The starting design was a nanobody modelled against a DUF4783 domain-containing protein from Bacteroidota. It lay across a face made mostly of β-strands, touching it with all three CDRs and a little framework.

Target sequence: MKTRLIISTIIISFSISLHAQDSDQVMSQIKAAIKSMNASALASHFSDRIDLETPGIDGSYSKNQAEVIINDFFKKEPLKSFTINHQGSSNDGSKYMIGTYINKSDKEYRVYILIKISGDNFKINQLQFEED

Starting nanobody: QVQLVESGGGLVRTGGSLRLSCAASGSIDRLYVTKWYRQAPGLQREWIATIITKRILMYASSVEGRFTGSRENEETVYLYLNNLEPEDTAVYYCEVIMAKTGERYWGQGTQVTVSS

Predicted structure:
């Protein structure tokens, strides 16, 4: 029983450490996922339903549907550069990021990312790639 | 140089409606965030809304369902105040944050007075 409690404590400590590291780490991980065009890593931060806009696509999707859509976007719009221009929060606990995604054909997208707390975790609630 | 012009305040009866505007004069980037605040006499300034896009809109619980933000165009954001109550009486301020530069601009405020 005590050995099981020690193992459970280690697992809880690891989970608490990830949860306690705040929204800045989650926002950094989201930026890194986009910079690497890693749809799976990005989708790990999606809420169960996410409002998603990419060229020709605008709607509410499941996490799994949104991952497929984002992967297709990265394939069709391969990254040249991605910059976060601004990030902030609102007093309701929502966080947001505004960025510039430039593909290899020099086409610019404005990127809007809305992050809300869901239980103990920050999740992407809305993601928009808007053609400039 | 960017200047913010707030307008649309006034005196209105309980249950009435107003449309506030936050308009930037001068050259403004499309990448910006508008935040609305209000300050009632003797109270601290209260955040009430954040408007980023036509779809990315956040509201304080005290106004959710009654107030609606709208990004009209590149230079103008509206805040629609519906079903106004005397407790909504305050000076309303907008703050605009230019995303690319981080520059912040404040309006001078517009007075909203709700009579019973």
């Amino acid at each position: 029983m005590k050995t099981r409690l020690i193992i459970s404590t280690i697992i809880i400590s690891f989970s608490i450490s990830l949860h306690a590291q705040d929204s800045d780490q989650v926002m950094s991980q989201i930026k890194a996922a986009i910079k690497s065009m890693n749809a799976s890593a990005l989708a790990s931060h999606f809420s169960d339903r996410i409002d998603l806009e990419t060229p020709g696509i605008d709607g509410s999707y499941s996490k799994n549907q949104a991952e497929v859509i984002i992967n297709d976007f990265f394939k069709k719009e391969p990254l040249k550069s991605f910059t976060i221009n601004h990030q902030g929060s609102s007093n309701d606990g929502s966080k947001y990021m505004i960025g510039t995604y430039i593909n290899k054909s020099d086409k610019e997208y404005r990127v809007y990312i809305l992050i809300k707390i869901s239980g103990d975790n920050f999740k992407i609630n809305q993601l928009q790639f808007e053609e400039d | 140089q960017v200047q913010l012009v707030e307008s649309g305040g006034g005196l209105v009866r309980t249950g009435g409606s107003l449309r506030l505007s936050c308009a930037a004069s001068g050259s403004i980037d499309r990448l910006y965030v508008t935040k609305w605040y209000r300050q009632a006499p003797g109270l601290q300034r209260e955040w009430i809304a954040t408007i980023i896009t036509k779809r990315i809109l956040m509201y304080a619980s005290s106004v959710e369902g009654r107030f609606t933000g709208s990004r009209e165009n590149e230079e103008t954001v509206y805040l629609y105040l519906n079903n106004l109550e005397p407790e909504d009486t305050a000076v309303y301020y907008c703050e605009v944050i230019m995303a690319k530069t981080g520059e912040r601009y404040w309006g001078q405020g517009t007075q909203v007075t709700v009579s019973s």

Numbering runs sequentially along each chain, not by an antibody scheme. Nanobody residues L31, V33, I52, I56 and M58 covered a hydrophobic patch formed by target Y96, I98, Y112 and L114, with polar contacts around its rim. The structures, and every gain, loss or lack of change below, are computational estimates rather than measurements.

The first mutant was K35V+I56S. K35 had hydrogen-bonded to the backbone of target S89, and I56 had rested against target Y112, L114, Q126 and Q128. Predicted affinity was much lower, and no reliable binding pose emerged. Giving up a polar anchor and a hydrophobic contact together was probably too costly.

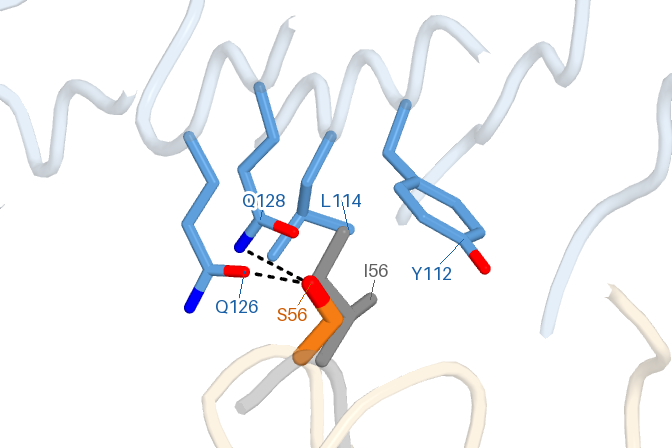
I56S beside target Y112, L114, Q126 and Q128, with the old side chain gray, the new one orange and target residues blue. Here and below, any dashes link polar atoms that lie close in one sampled model; the discussion ignores those that don't recur across predictions.

L31I+I52V altered two residues that both touched target I98 and Y112, with L31 also reaching R110 and I52 reaching Y96. This mutant was expected to be a weaker binder. V52 kept its partners, but I31 made no lasting contact, and CDR3 let go of target N85 and I98. Even conservative changes in shape apparently disturbed the neighboring loops.

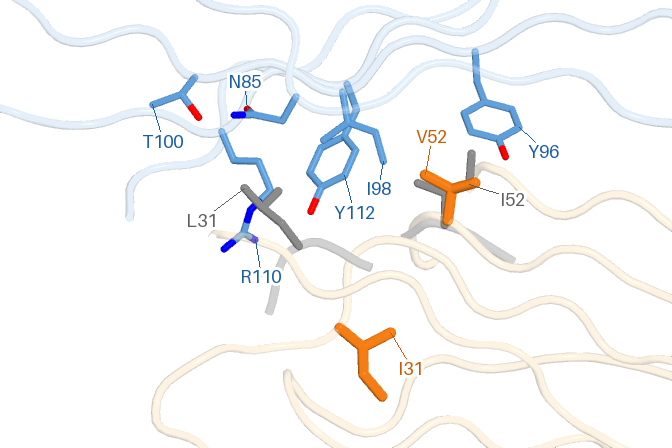
L31I and I52V near target Y96, I98, R110 and Y112.

I52E+K100I replaced the same central isoleucine along with a CDR3 lysine that leaned on target N85. Predicted affinity came out far lower, and the nanobody could not be placed with confidence. Burying a carboxylate in the hydrophobic patch is the likelier cause, although it was not tested alone.

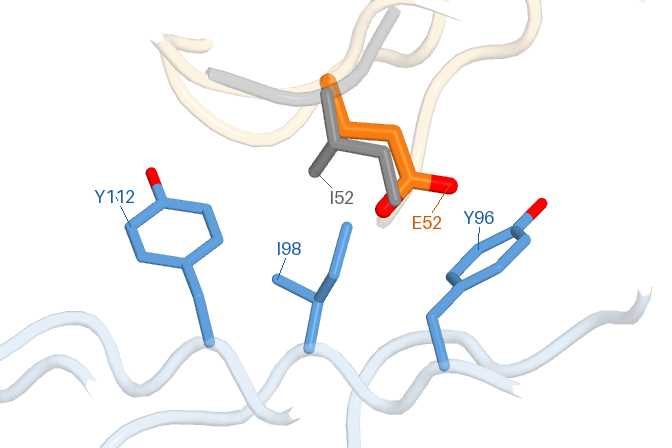
I52E with target Y96, I98 and Y112.

In V33A+M58F, the old valine had touched target Y96, and the methionine target S94 and L114. A much weaker binder was expected. F58 added target S90 and Y96, but A33 lost steady contact, and nanobody W47 and T50 both came away from target S90. The ring may have crowded those neighbors while alanine left a gap.

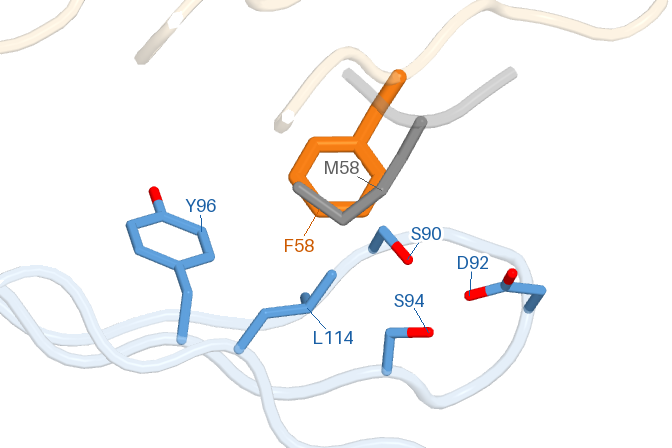
M58F among target S90, S94, Y96 and L114.

R55N+I56M changed adjacent CDR2 residues. R55 had formed a salt bridge with target D58 and a backbone hydrogen bond to Q126, while I56 sat by target Y112, L114, Q126 and Q128. Predicted affinity was higher, making this the best design so far, with both replacements carried forward. M56 kept the isoleucine's partners and added target I113, whereas N55 only grazed the surface. The longer, flexible methionine plausibly fitted well enough to outweigh the lost salt bridge.

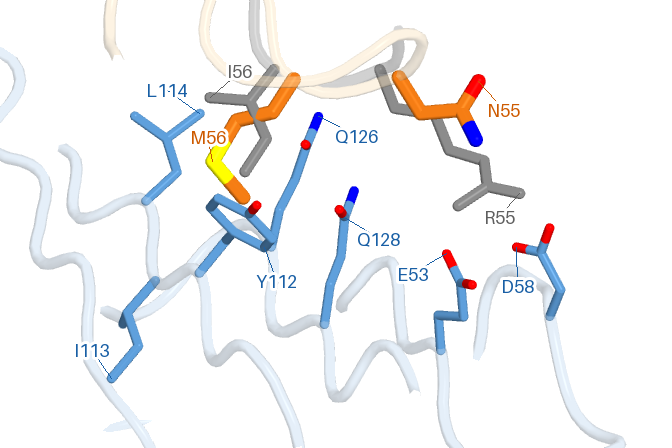
R55N and I56M with target D58, Y112, I113, L114 and Q126.

On that background came Y32E+N55K. Y32 had no consistent partner, and N55 merely brushed target E53, D58, Q126 and Q128. The result was expected to be a stronger binder, and both replacements were kept. E32 touched target I98, paired with R110 and hydrogen-bonded to Y112. K55 formed salt bridges with target E53 and D58 and restored the backbone bond to Q126. Each new charge met an opposite one, which probably explains the gain, even though nanobody L31 lost contacts.

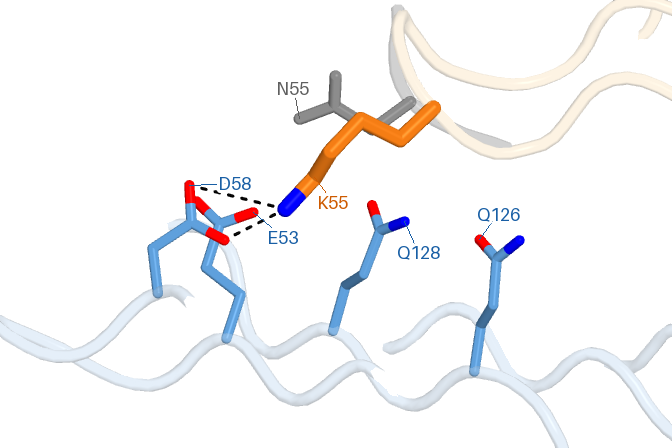
N55K with target E53, D58, Q126 and Q128.

Next was I97Y+T101L in CDR3, where I97 had lain against target H86 and T101 had no steady contact. Predicted affinity rose, and the pair joined the best design so far. Y97 still met target H86, while L101 stayed unengaged. Elsewhere, nanobody R30 gained a hydrogen bond to target Y112, and M58 reached target D92. An aromatic ring may suit the histidine better, but the two replacements were not separated.

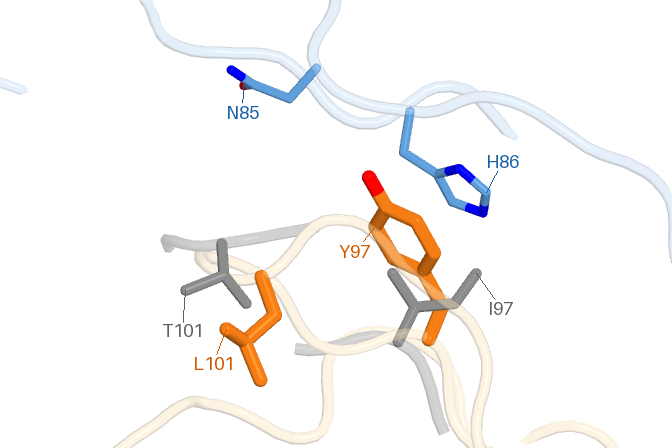
I97Y and T101L, shown with target N85 and H86.

V33Y+Y97Q exchanged the valine on target Y96 and the tyrosine on target H86. Against the best design so far, predicted affinity was much lower. Y33 touched target H86 and I98 instead of Y96, and Q97 stayed by H86. Nanobody E32 and K35 both lost their hydrogen bonds, suggesting that the bulkier residue at 33 displaced its neighbors.

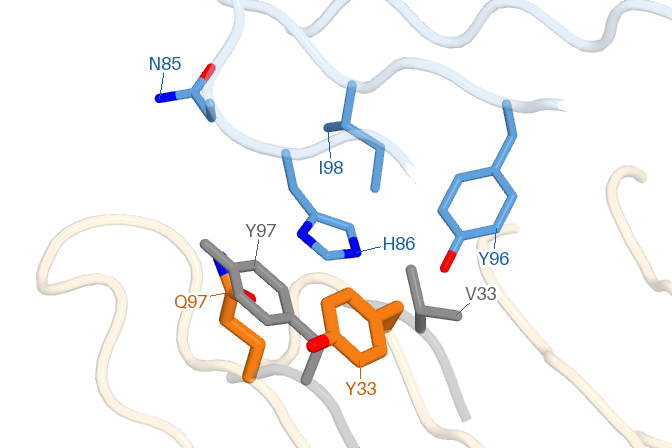
V33Y and Y97Q near target H86, Y96 and I98.

K35R+Y97S involved the lysine bonded to the backbone of target S89 and, again, the tyrosine on target H86. This was expected to be a far weaker binder. R35 hydrogen-bonded to target Y96 instead, and S97 held no contact. Keeping the positive charge did not preserve the lysine's bond, and serine was probably too short to reach the histidine.

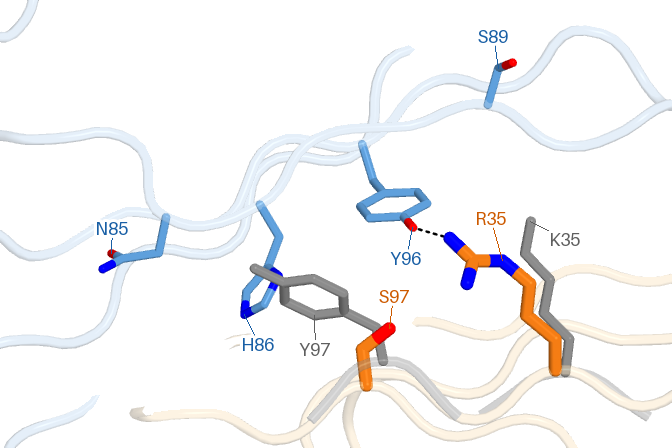
K35R and Y97S with target H86, S89 and Y96.

K55N+Y97I returned two positions to earlier residues, replacing the partners of target D58 and H86. Predicted affinity was lower. I97 still touched the histidine, but N55 only skimmed the target's acidic edge. This supported the idea that the salt bridge, the aromatic ring or both had contributed to the earlier gains.

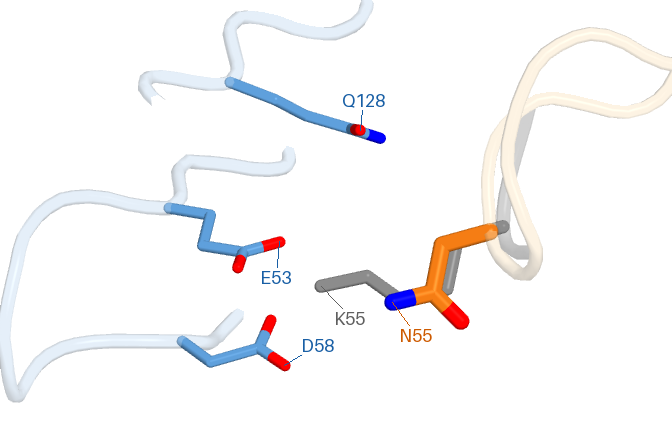
K55N beside target E53, D58 and Q128.

E32Y+Y97I combined the same reversal opposite target H86 with replacement of E32, which had touched target I98 and hydrogen-bonded to Y112. This time predicted affinity fell steeply. Y32 spread over target N85, H86, I98 and R110, yet neither it nor nanobody R30 bonded to target Y112. Since the previous mutant shared Y97I, the larger drop suggests that glutamate at 32 mattered more than lysine at 55.

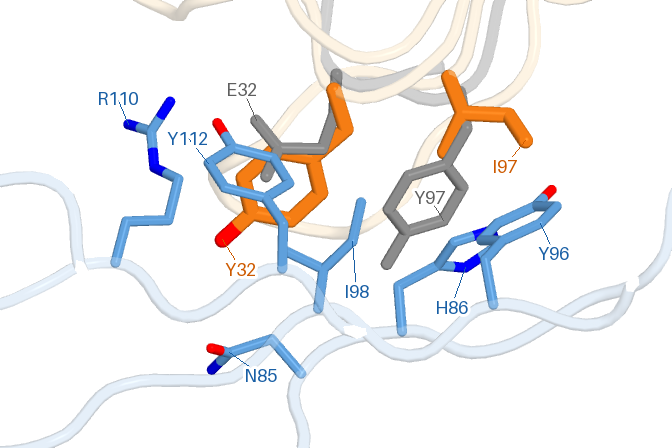
E32Y and Y97I with target N85, H86, I98, R110 and Y112.

With V33L+T53L, leucines took the places of the valine on target Y96 and a threonine that touched target Y112 and hydrogen-bonded to Q128. The mutant was expected to bind much more weakly. Both leucines kept their tyrosine contacts, but the bond to target Q128 vanished, as did the one from nanobody K35 to target S89. Leucine has no hydroxyl to stand in for threonine's, and extra bulk at 33 may have shifted K35.

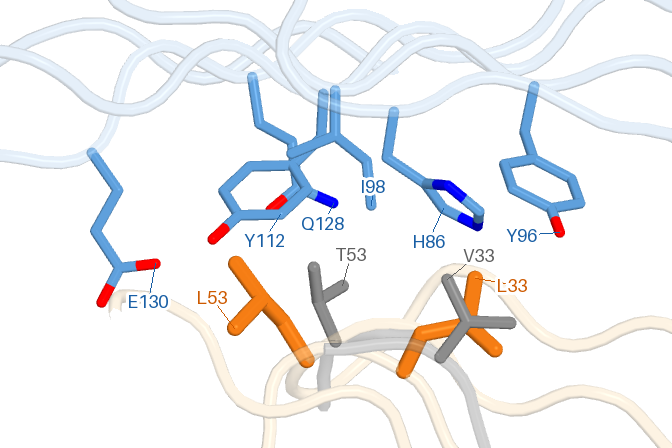
V33L and T53L with target Y96, Y112 and Q128.

R30Y+K55N replaced the lysine paired with target D58 and an arginine that bonded to target Y112 while lying close to the like-charged R110. A weaker binder was predicted. Y30 scarcely reached target R110, and N55 made only a backbone hydrogen bond to target Q126. Any relief from charge repulsion apparently failed to repay the lost side-chain interactions.

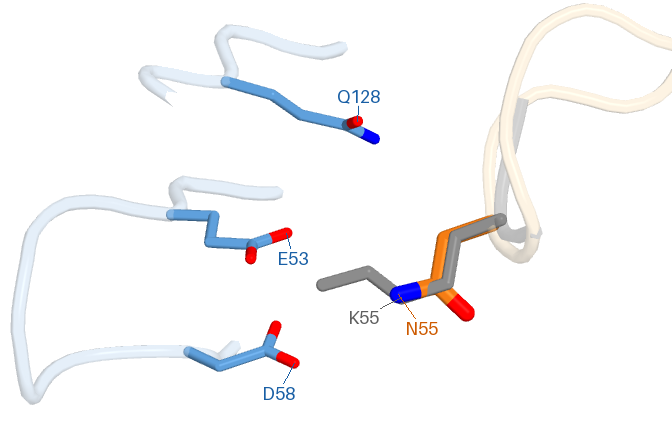
K55N with target E53, D58 and Q128.

E32P+V33I changed the CDR1 neighbors that had covered target I98, Y112 and Y96. Predicted affinity was far lower. I33 touched target H86, Y96 and I98, but P32 had no stable partner, and nanobody R30 lost its bond to target Y112. Proline cannot reproduce the glutamate's hydrogen bond and may also have reshaped the loop.

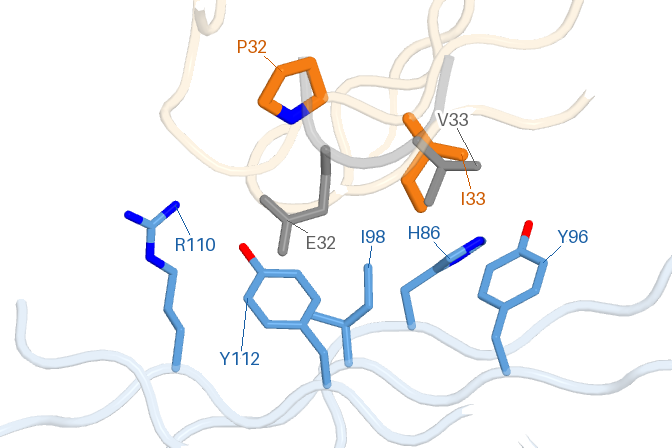
E32P and V33I near target H86, Y96, I98 and Y112.

R30Y+K35P replaced the residues that had hydrogen-bonded to target Y112 and the S89 backbone. The mutant was expected to be a weaker binder. It adopted a different pose, with P35 against target Y96 and Y30 out of steady contact. Losing both bonds may have let the nanobody shift, so the local contacts say little about either replacement alone.

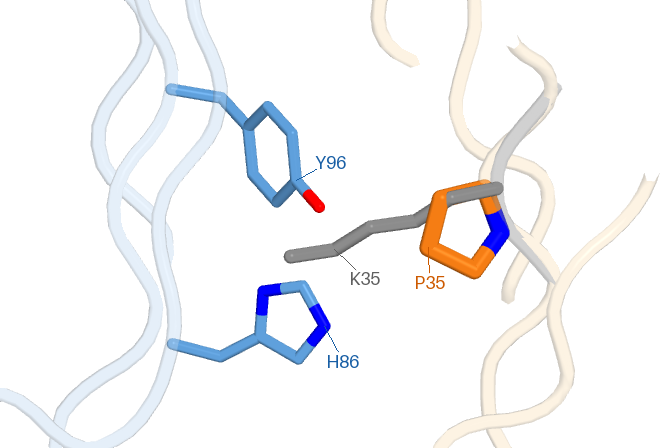
K35P with target H86 and Y96, the old binder overlaid on the new pose.

E32Q+Y97Q put glutamines in place of the glutamate on target I98 and Y112 and the tyrosine on target H86. Predicted affinity dropped sharply. Q97 remained on target H86 and Q32 touched H86 and I98, but the hydrogen bonds from nanobody positions 30 and 32 to target Y112 were gone. The negative charge may have helped organize this arginine-rich corner, though losing the ring at 97 could also have counted.

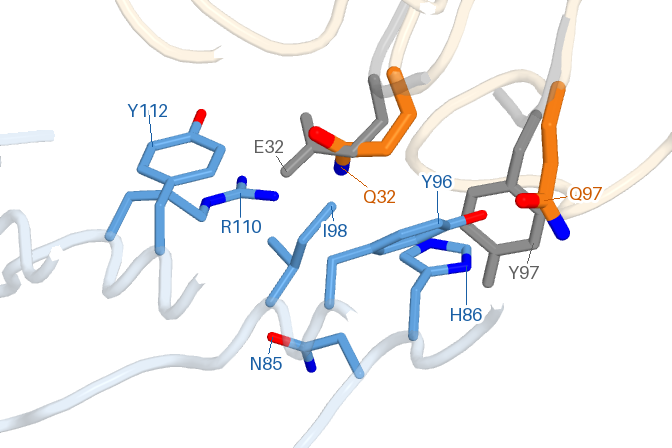
E32Q and Y97Q with target H86, I98, R110 and Y112.

E32Y+M56F replaced that glutamate and the methionine lying on target Y112, I113 and L114. The expectation was a much weaker binder. F56 retained those partners and added target Q126, while Y32 touched target I98 and R110. Both hydrogen bonds to target Y112 again disappeared, which points more toward position 32 than toward the phenylalanine.

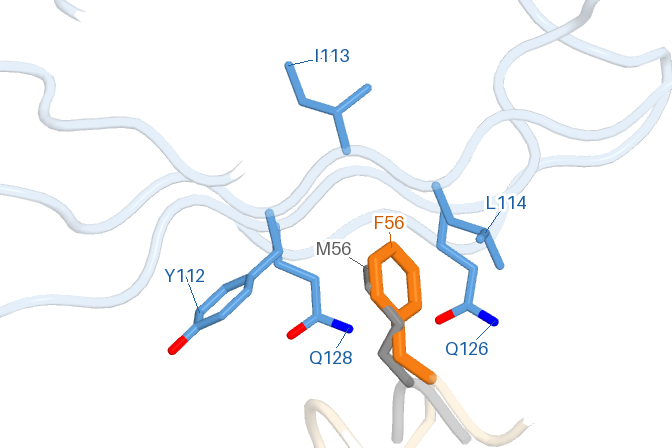
M56F among target Y112, I113, L114 and Q126.

The best design overall was therefore the seventh mutant, carrying Y32E+R55K+I56M+I97Y+T101L relative to the start. Its predicted affinity was far higher than the starting design's, and its interface was modelled with confidence.

Final nanobody: QVQLVESGGGLVRTGGSLRLSCAASGSIDRLEVTKWYRQAPGLQREWIATIITKKMLMYASSVEGRFTGSRENEETVYLYLNNLEPEDTAVYYCEVYMAKLGERYWGQGTQVTVSS

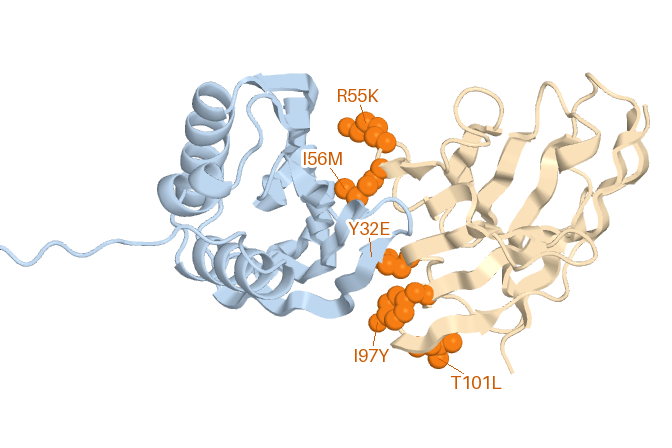
The whole final complex, with the target pale blue, the nanobody pale orange and side chains that differ from the start as orange spheres.

For this target, the predictions favor moderately sized hydrophobic side chains over the central patch: nanobody V33 and I52 on target Y96, M56 along target Y112 to L114, and M58 by target D92 and L114. Tyrosine is preferred at nanobody position 97, against target H86. Around that core they favor specific polar partners: nanobody E32 and R30 bonding to target Y112, K35 to the S89 backbone, T50 to S90 and T53 to Q128, with K55 opposite target D58 and framework E74 opposite target R110.

Because replacements came in pairs, these individual preferences remain inferences. Still, every mutant that changed nanobody V33 or removed E32 had much lower predicted affinity. The predictions also argue against a charge at nanobody position 52, proline at 32 or 35, and trading a well-placed hydrogen bond for a larger side chain that simply touches more of the target.